A nanobody against a bacterial helix-turn-helix transcriptional regulator

The binder covers a patch of this bacterial helix-turn-helix transcriptional regulator where helices meet strands and a proline-rich loop. The surface mixes hydrophobic side chains with basic ones and exposed backbone. The nanobody reaches it mainly through CDR3, with help from CDR2 and the framework. The structures here are models, so every effect on binding is a prediction.

Target sequence: MKKKDIHITPDTYDPAVCPVARTLGIIGGKWKPLILYLVSEGVNRFGKLSACLPGISKHMLTRQLRELEEDGILIRAVYPEVPPRVEYALTEKGRSLSAVTMAIMKWGQENL

Starting nanobody: QVQLVESGGGLVQAGGSLRLSCAASESISSFYGMGWFRQAPGPEREFVATITISNGETYYRNSVKGRFTISRDNAKNTVYLQMNNMKPEDTAVYYCAAIEVEDLGDEDAYAYWGQGTQVTVSS

Predicted complex (target, then binder):
């Protein structure tokens, strides 16, 4: 019977495979949604991201960016300067989250 | 926490040489890079030289190329700046800094900074 979305019971629901839980495991937390928003708006250098997020340590920001890269959401773009300049960019997968990020923002604007 | 301590600054005649050292309180192998920045009165702080810790690749500000050499000694957790043929315009406070990410030219990305050492080049 195709009632999984309508008939949720303790016997039928497993948070380990729930798409909401899996998505928040990738982009959830205090910092990752803000990082994704800022990168989507053109804030794509480490120093500028750090400055836009008062309260994050540079060590923590490094870890957050690495995790987003490992999850296929961000990539590094290296430009030939002296020293080389590095920018973060959204992957195709990362850009597909734009609707999610905008929905979060819209809800916040209307309700908070 | 991580501390960087510069040494080797002082007064030098134009054309002379100085060697700066930057000792880290922890293994420098944990950093992506380390570098030297300098600040003279008036101008903003400026990049001088950086080195990638794992492979030793170096980058220099154009005005110091051929005169300054950055190097590292991973066993001593120390980075050096050999400054030769010094000029009065090299007069500044020199800062050592360390970075955990690959954007070596992004001063704002450097997480750890020393207190600075004064270098003065007399005519």
């Amino acid at each position: 019977m195709k009632k999984k979305d309508i008939h949720i019971t303790p016997d039928t629901y497993d948070p380990a495979v729930c798409p909401v839980a899996r998505t928040l495991g990738i982009i959830g937390g205090k910092w990752k949604p803000l990082i994704l928003y800022l990168v989507s708006e053109g804030v794509n250098r480490f120093g500028k991201l750090s400055a836009c997020l008062p309260g994050i340590s540079k060590h923590m920001l490094t870890r957050q960016l690495r995790e987003l890269e490992e999850d296929g959401i961000l990539i590094r773009a290296v430009y030939p300067e002296v020293p080389p300049r590095v920018e973060y960019a959204l992957t195709e997968k990362g850009r597909s989250l734009s609707a999610v990020t905008m929905a979060i923002m819209k809800w916040g604007q209307e309700n908070l | 926490q991580v501390q960087l301590v510069e040494s080797g600054g002082g007064l030098v005649q134009a054309g002379g040489s100085l060697r700066l050292s930057c000792a880290a309180s922890e293994s420098i192998s944990s950093f992506y890079g380390m570098g030297w920045f300098r600040q003279a009165p008036g101008p903003e702080r400026e990049f001088v030289a950086t080195i990638t810790i794992s492979n030793g690749e170096t980058y220099y500000r154009n005005s110091v190329k051929g005169r300054f050499t950055i190097s590292r000694d991973n066993a001593k957790n120390t980075v050096y700046l050999q400054m030769n043929n010094m000029k009065p315009e090299d007069t500044a406070v020199y800062y050592c800094a360390a970075i955990e990410v690959e954007d070596l030219g992004d001063e704002d990305a450097y997480a750890y900074w020393g207190q600075g050492t004064q270098v003065t080049v007399s005519s």

Numbering runs sequentially along each chain, without an antibody scheme. At the start, the binder's Glu102 and Asp103 form salt bridges with the target's Arg76 and Arg45, while its Phe47 and Tyr59 lie against the proline-rich loop. Each design is compared with the parent, meaning the best sequence up to that point.

The first design carries G105A in CDR3, and predicted binding improves. The glycine only grazed the target's Arg45, Pro83 and Pro84. Alanine rests against Pro83 and Arg85, and its backbone hydrogen-bonds to that of Pro84. The binder's Leu104 gains a backbone bond to Pro84 too, and its Asp103 now touches Arg85. The methyl group probably fills a small space while steadying the loop. This becomes the parent.

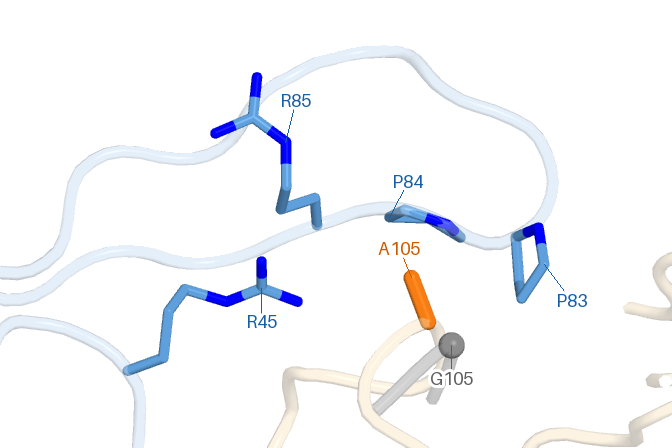
G105A near the target's Arg45, Pro83, Pro84 and Arg85, with the old side chain gray, the new one orange and target residues blue. Only one of the repeated predictions is pictured each time, with dashes for its possible hydrogen bonds; some don't hold up in repeat predictions, and the text doesn't count them.

With D103Q, the modelled interaction gets much weaker. The aspartate paired with the target's Arg45, hydrogen-bonded to the Val86 backbone and lay against Arg85. Glutamine gives these up, still touching Val86 but now reaching Phe46 and Tyr88. Contacts shift along CDR3, and Leu104 loses its bond to the target's Pro84. A short, charged side chain seems to hold this stretch in place, and the parent keeps it.

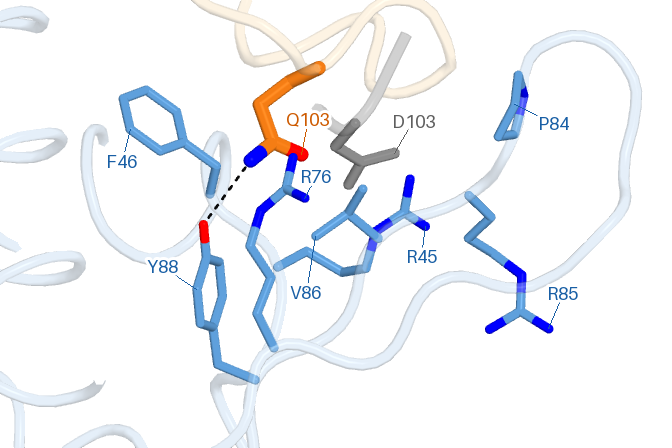
D103Q among the target's Arg45, Phe46, Arg85, Val86 and Tyr88.

D103V/A111E is predicted to be harmful and is set aside. Valine touches the target's Phe46 and Val86 but can make neither the salt bridge nor the side-chain hydrogen bond of aspartate. Glu111, near the end of CDR3, adds a salt bridge to the target's Lys58, which alanine simply touched. The loss at 103 is a plausible cause given the previous design, but the two edits cannot be separated.

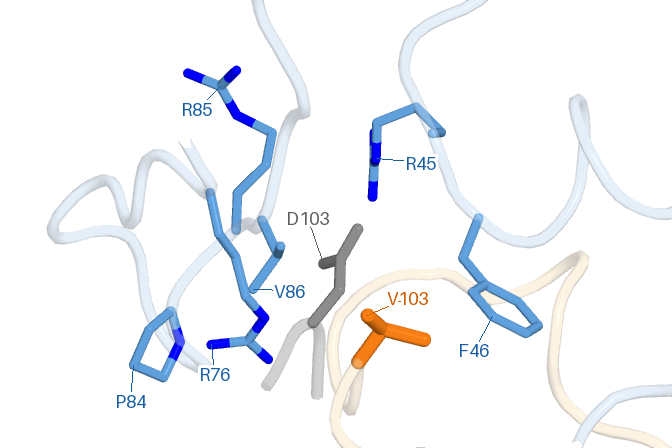
D103V beside the target's Arg45, Phe46, Arg85 and Val86.

Next comes E102D, which reduces predicted binding. The salt bridge to the target's Arg76 survives, but the backbones of the binder's Asp108 and Tyr110 lose their hydrogen bonds to Lys58. In this parent, reaching the arginine with a shorter side chain may tug on the rest of CDR3. Glutamate stays.

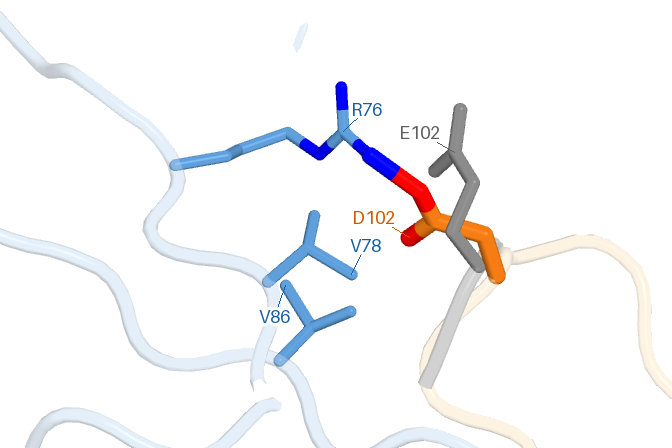
E102D with the target's Arg76, Val78 and Val86.

A111R leaves the nanobody far less likely to bind, by the model. Arginine still contacts the target's Lys58, but it puts one positive charge beside another, which is probably unfavorable. Further away, the binder's Glu100 loses its hydrogen bond to the target's His59, and Leu104 its bond to Pro84. The parent is retained.

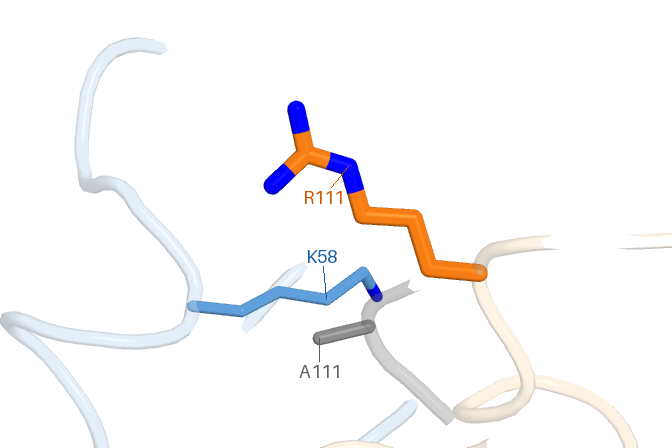
A111R next to the target's Lys58.

V101L, in CDR3, sharply reduces predicted binding and is dropped. Leucine touches the target's Phe46 and Thr62 just as valine did, so the contacts do not account for the loss. Its branched shape may fit the space poorly.

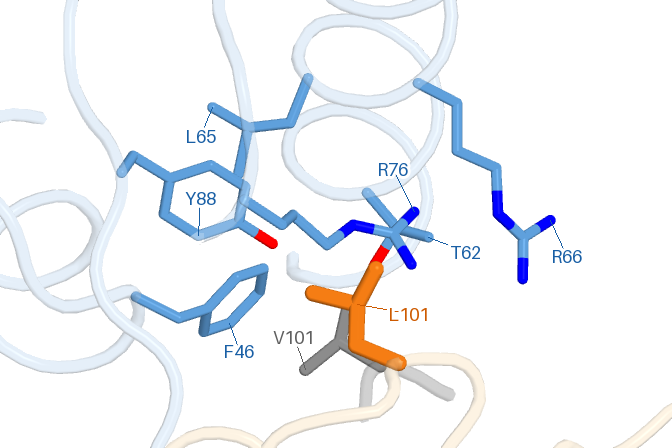
V101L near the target's Phe46, Thr62, Leu65 and Tyr88.

With E100Y, the modelled interaction gets stronger. Glutamate touched and hydrogen-bonded to the target's His59. Tyrosine forgoes that bond and lies across both His59 and Thr62, while the binder's framework Phe47 picks up the target's Val82. A broad ring appears to suit this helix surface better than a flexible carboxylate. The design, now holding G105A/E100Y, is the new parent.

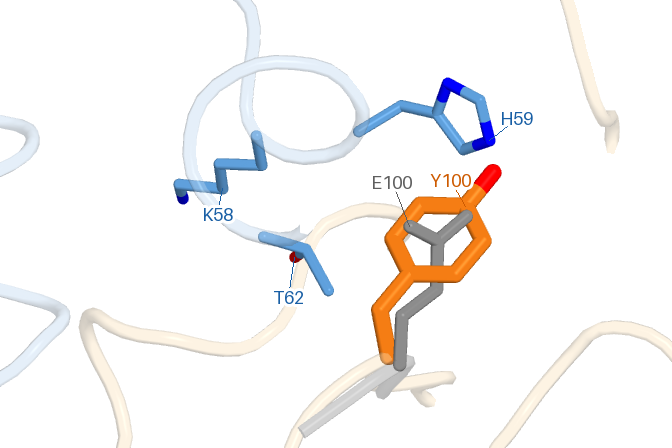
E100Y against the target's Lys58, His59 and Thr62.

E102D is tried again on this parent, and predicted binding is essentially unchanged. Aspartate keeps the salt bridge to the target's Arg76, and this time the bonds to Lys58 are not lost. The cost of shortening this acid seems to depend on its neighbors. With nothing gained, Glu102 remains.

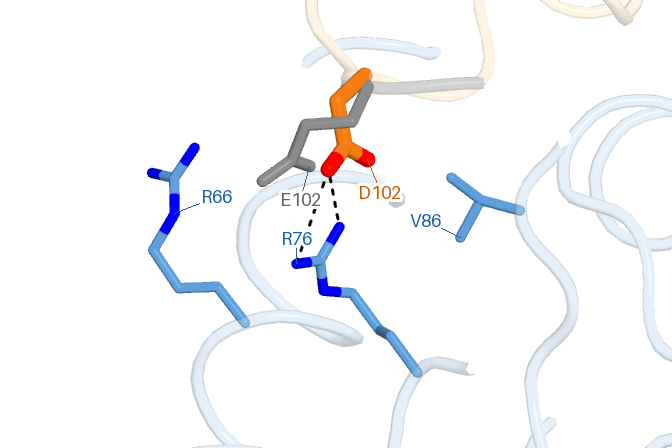
E102D with the target's Arg66, Arg76 and Val86.

A109L is predicted to be very harmful. The CDR3 alanine sat against the target's Phe46, and leucine extends to Gly47 as well. However, the binder's Tyr100 comes away from His59 and Thr62, and its Tyr59 from Pro83. The extra bulk probably props the surfaces apart, and the edit is discarded.

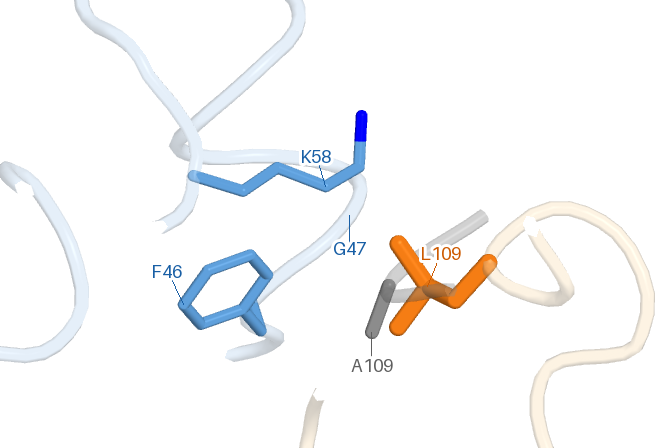
A109L beside the target's Phe46, Gly47 and Lys58.

For A105G/A109S, predicted binding falls. Serine stays against the target's Phe46 and adds a hydrogen bond to the Gly47 backbone. Glycine, though, only brushes Pro83 and Pro84, and the backbone bonds from binder positions 104 and 105 to Pro84 disappear. This undoes the gains of the first design and could explain the result, although serine's own effect is unknown. Both alanines stay.

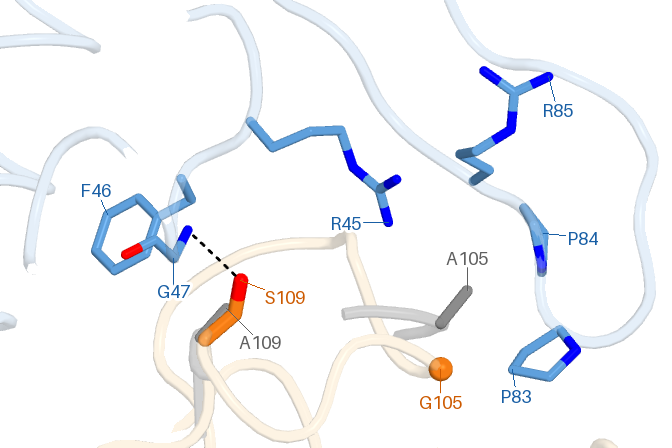
A105G/A109S with the target's Phe46, Gly47, Pro83, Pro84 and Arg85.

V101I makes the modelled interaction weaker and is not kept. Isoleucine meets the same target residues as valine, Phe46 and Thr62, leaving no evident cause in the contacts. As with leucine, an extra aliphatic carbon finds no new partner.

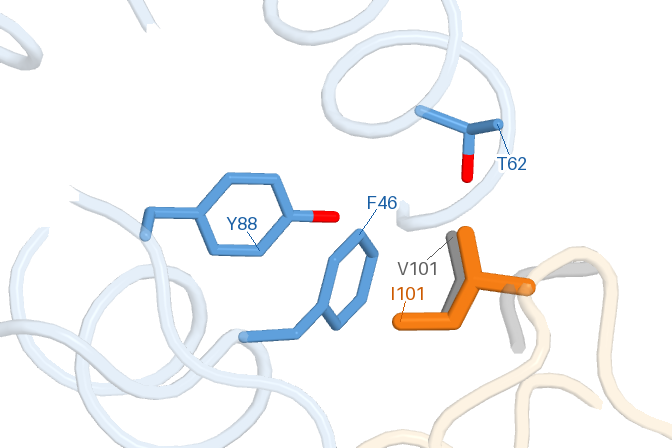
V101I near the target's Phe46, Thr62 and Tyr88.

Y100P/D106L is much less likely to bind, by the model, which cannot place this nanobody on the target with any confidence. Proline removes the ring that covered the target's His59 and Thr62 and restricts the CDR3 backbone. Leucine replaces an aspartate that touched Arg45 and hydrogen-bonded to the Gly47 backbone. Either could be responsible, and the parent stands.

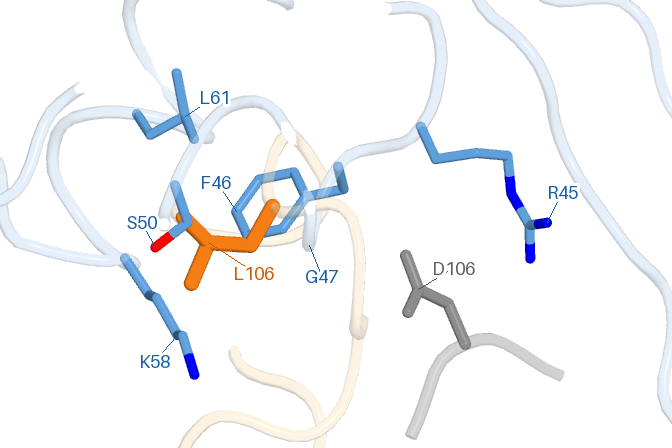
D106L, laid onto the parent's pose, near the target's Arg45, Phe46, Gly47 and Lys58.

In CDR2, Y59M reduces predicted binding. The tyrosine spanned the target's Val82, Pro83 and Pro84, whereas methionine reaches only Val82 and Pro84. Aromatic rings stack well on prolines, and a thin, flexible chain is probably a poorer cover for this loop. Tyrosine is retained.

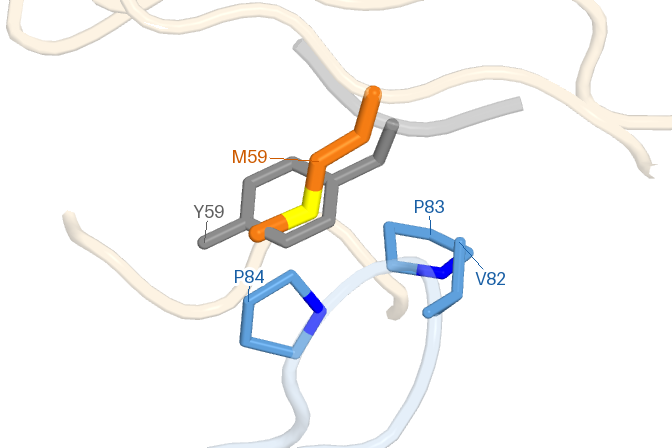
Y59M against the target's Val82, Pro83 and Pro84.

N55D, also in CDR2, is predicted to be harmless. Neither asparagine nor aspartate makes a lasting contact with the target, and the binder's Phe47 slips off the target's Val82 at no apparent cost. The parent does not change.

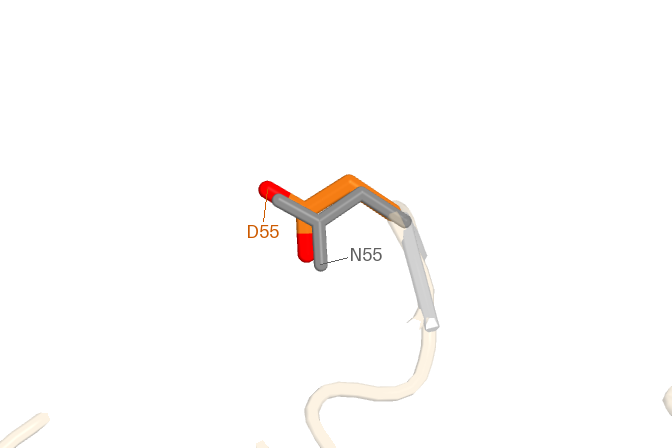
N55D, with no target residue close enough to draw.

With Y59E/D106E, predicted binding drops steeply. Glu106 looks well placed, forming a salt bridge with the target's Arg45 and hydrogen bonds to the backbone of Phe46, Gly47 and Lys48. Glu59, however, keeps only Val82 and leaves both prolines. The methionine result suggests that losing the ring is costly, but the longer acid at 106 may contribute too. Neither edit is carried forward.

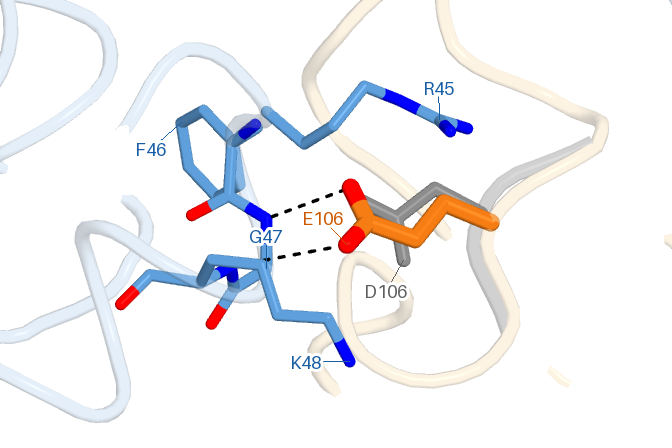
D106E beside the target's Arg45, Phe46, Gly47 and Lys48.

N55D/V101H is predicted to be helpful and becomes the parent. Asp55 again makes no steady contact. His101 keeps the target's Phe46, trades Thr62 for Val86 and Tyr88, and hydrogen-bonds to Tyr88, while the binder's Leu104 loses some contact with Pro84. Since N55D alone made no difference to the same parent, histidine is the likely source of the gain. Its flat, polar ring can make a bond that valine, leucine and isoleucine cannot.

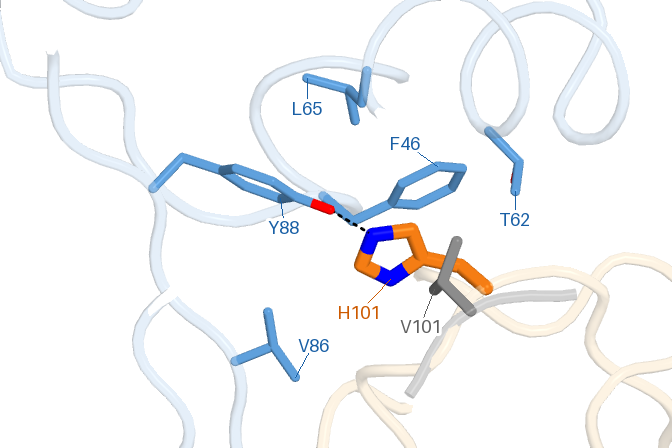
V101H among the target's Phe46, Thr62, Val86 and Tyr88.

After L104G, the modelled interaction gets weaker. The backbone bond to the target's Pro84 persists, but the leucine's contact with Pro83 is gone, and the binder's Ala105 leaves Pro83 too. The side chain probably supplies hydrophobic cover and limits loop flexibility. Leucine stays.

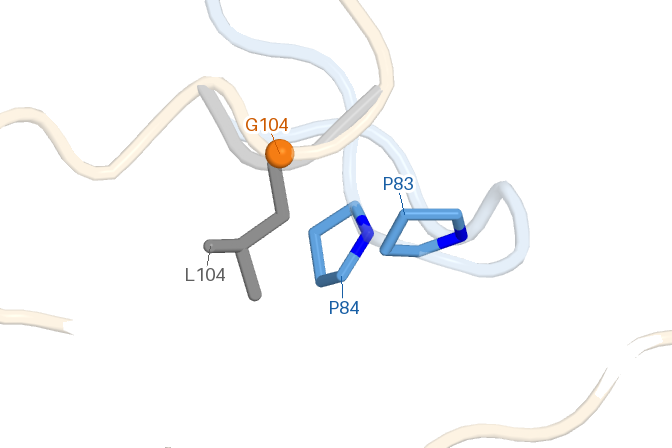
L104G next to the target's Pro83 and Pro84.

Y100F leaves predicted binding about where it was. Phenylalanine covers the target's His59 and Thr62 as tyrosine does, suggesting that the ring matters and the hydroxyl adds little. The parent keeps tyrosine.

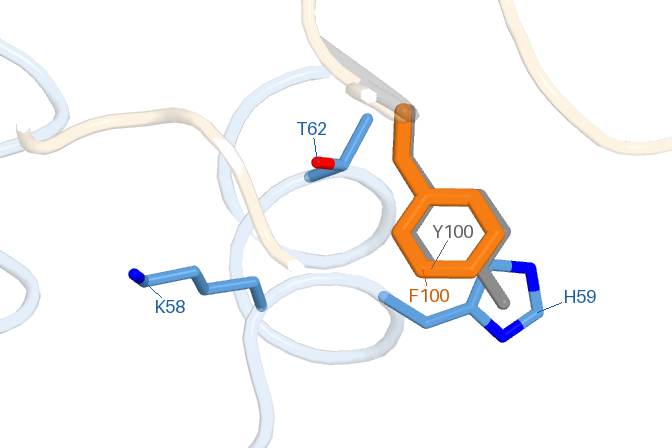
Y100F against the target's Lys58, His59 and Thr62.

A105V/A109G is predicted to be strongly harmful and is not adopted. Valine preserves the alanine's contacts with the target's Pro83 and Arg85 and the backbone bond to Pro84. Gly109 only skims Phe46, Gly47 and Lys58, and the binder's Tyr100 loses the target's Thr62. The missing methyl at 109 may loosen the loop, or valine may crowd position 105, and this pair cannot tell us which.

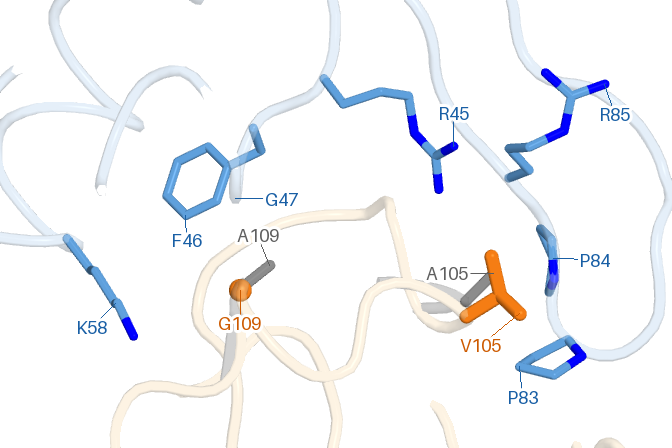
A105V/A109G with the target's Phe46, Gly47, Lys58, Pro83, Pro84 and Arg85.

The best design overall is N55D/E100Y/V101H/G105A. Its modelled interface is confident, and its predicted binding is far better than that of the starting nanobody.

Final sequence: QVQLVESGGGLVQAGGSLRLSCAASESISSFYGMGWFRQAPGPEREFVATITISDGETYYRNSVKGRFTISRDNAKNTVYLQMNNMKPEDTAVYYCAAIYHEDLADEDAYAYWGQGTQVTVSS

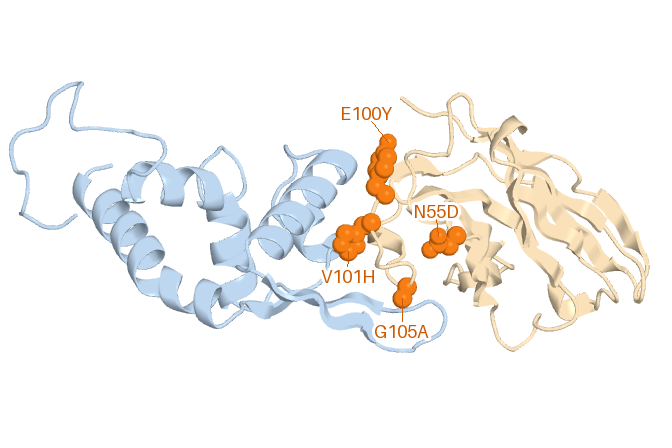
The final complex, with the target pale blue, the binder pale orange and the side chains that differ from the start as orange spheres.

The predictions favor a binder that covers this target with rings and anchors CDR3 through acids and backbone hydrogen bonds. They favor tyrosine or phenylalanine at binder position 100 over the target's His59 and Thr62, histidine at 101 reaching Tyr88, and tyrosine at 59 across Val82, Pro83 and Pro84. Aspartate at 103 suits Arg45 and the Val86 backbone, and an acid at 102 suits Arg76, with glutamate the safer choice. Leu104 and Ala105 cover Pro83 while their backbones bond to Pro84. Alanine fits at 109 against Phe46 and at 111 against Lys58. Asp106 bonds to the Gly47 backbone, though it was never changed alone, and position 55 seems to matter little.

The models argue against glycine at 104 or 105, leucine or isoleucine at 101, bulk at 109, a positive charge at 111, and giving up the acid at 103 or the ring at 59. An added contact is not enough in itself, since several designs gain one and still lose predicted binding as other parts of the interface come away.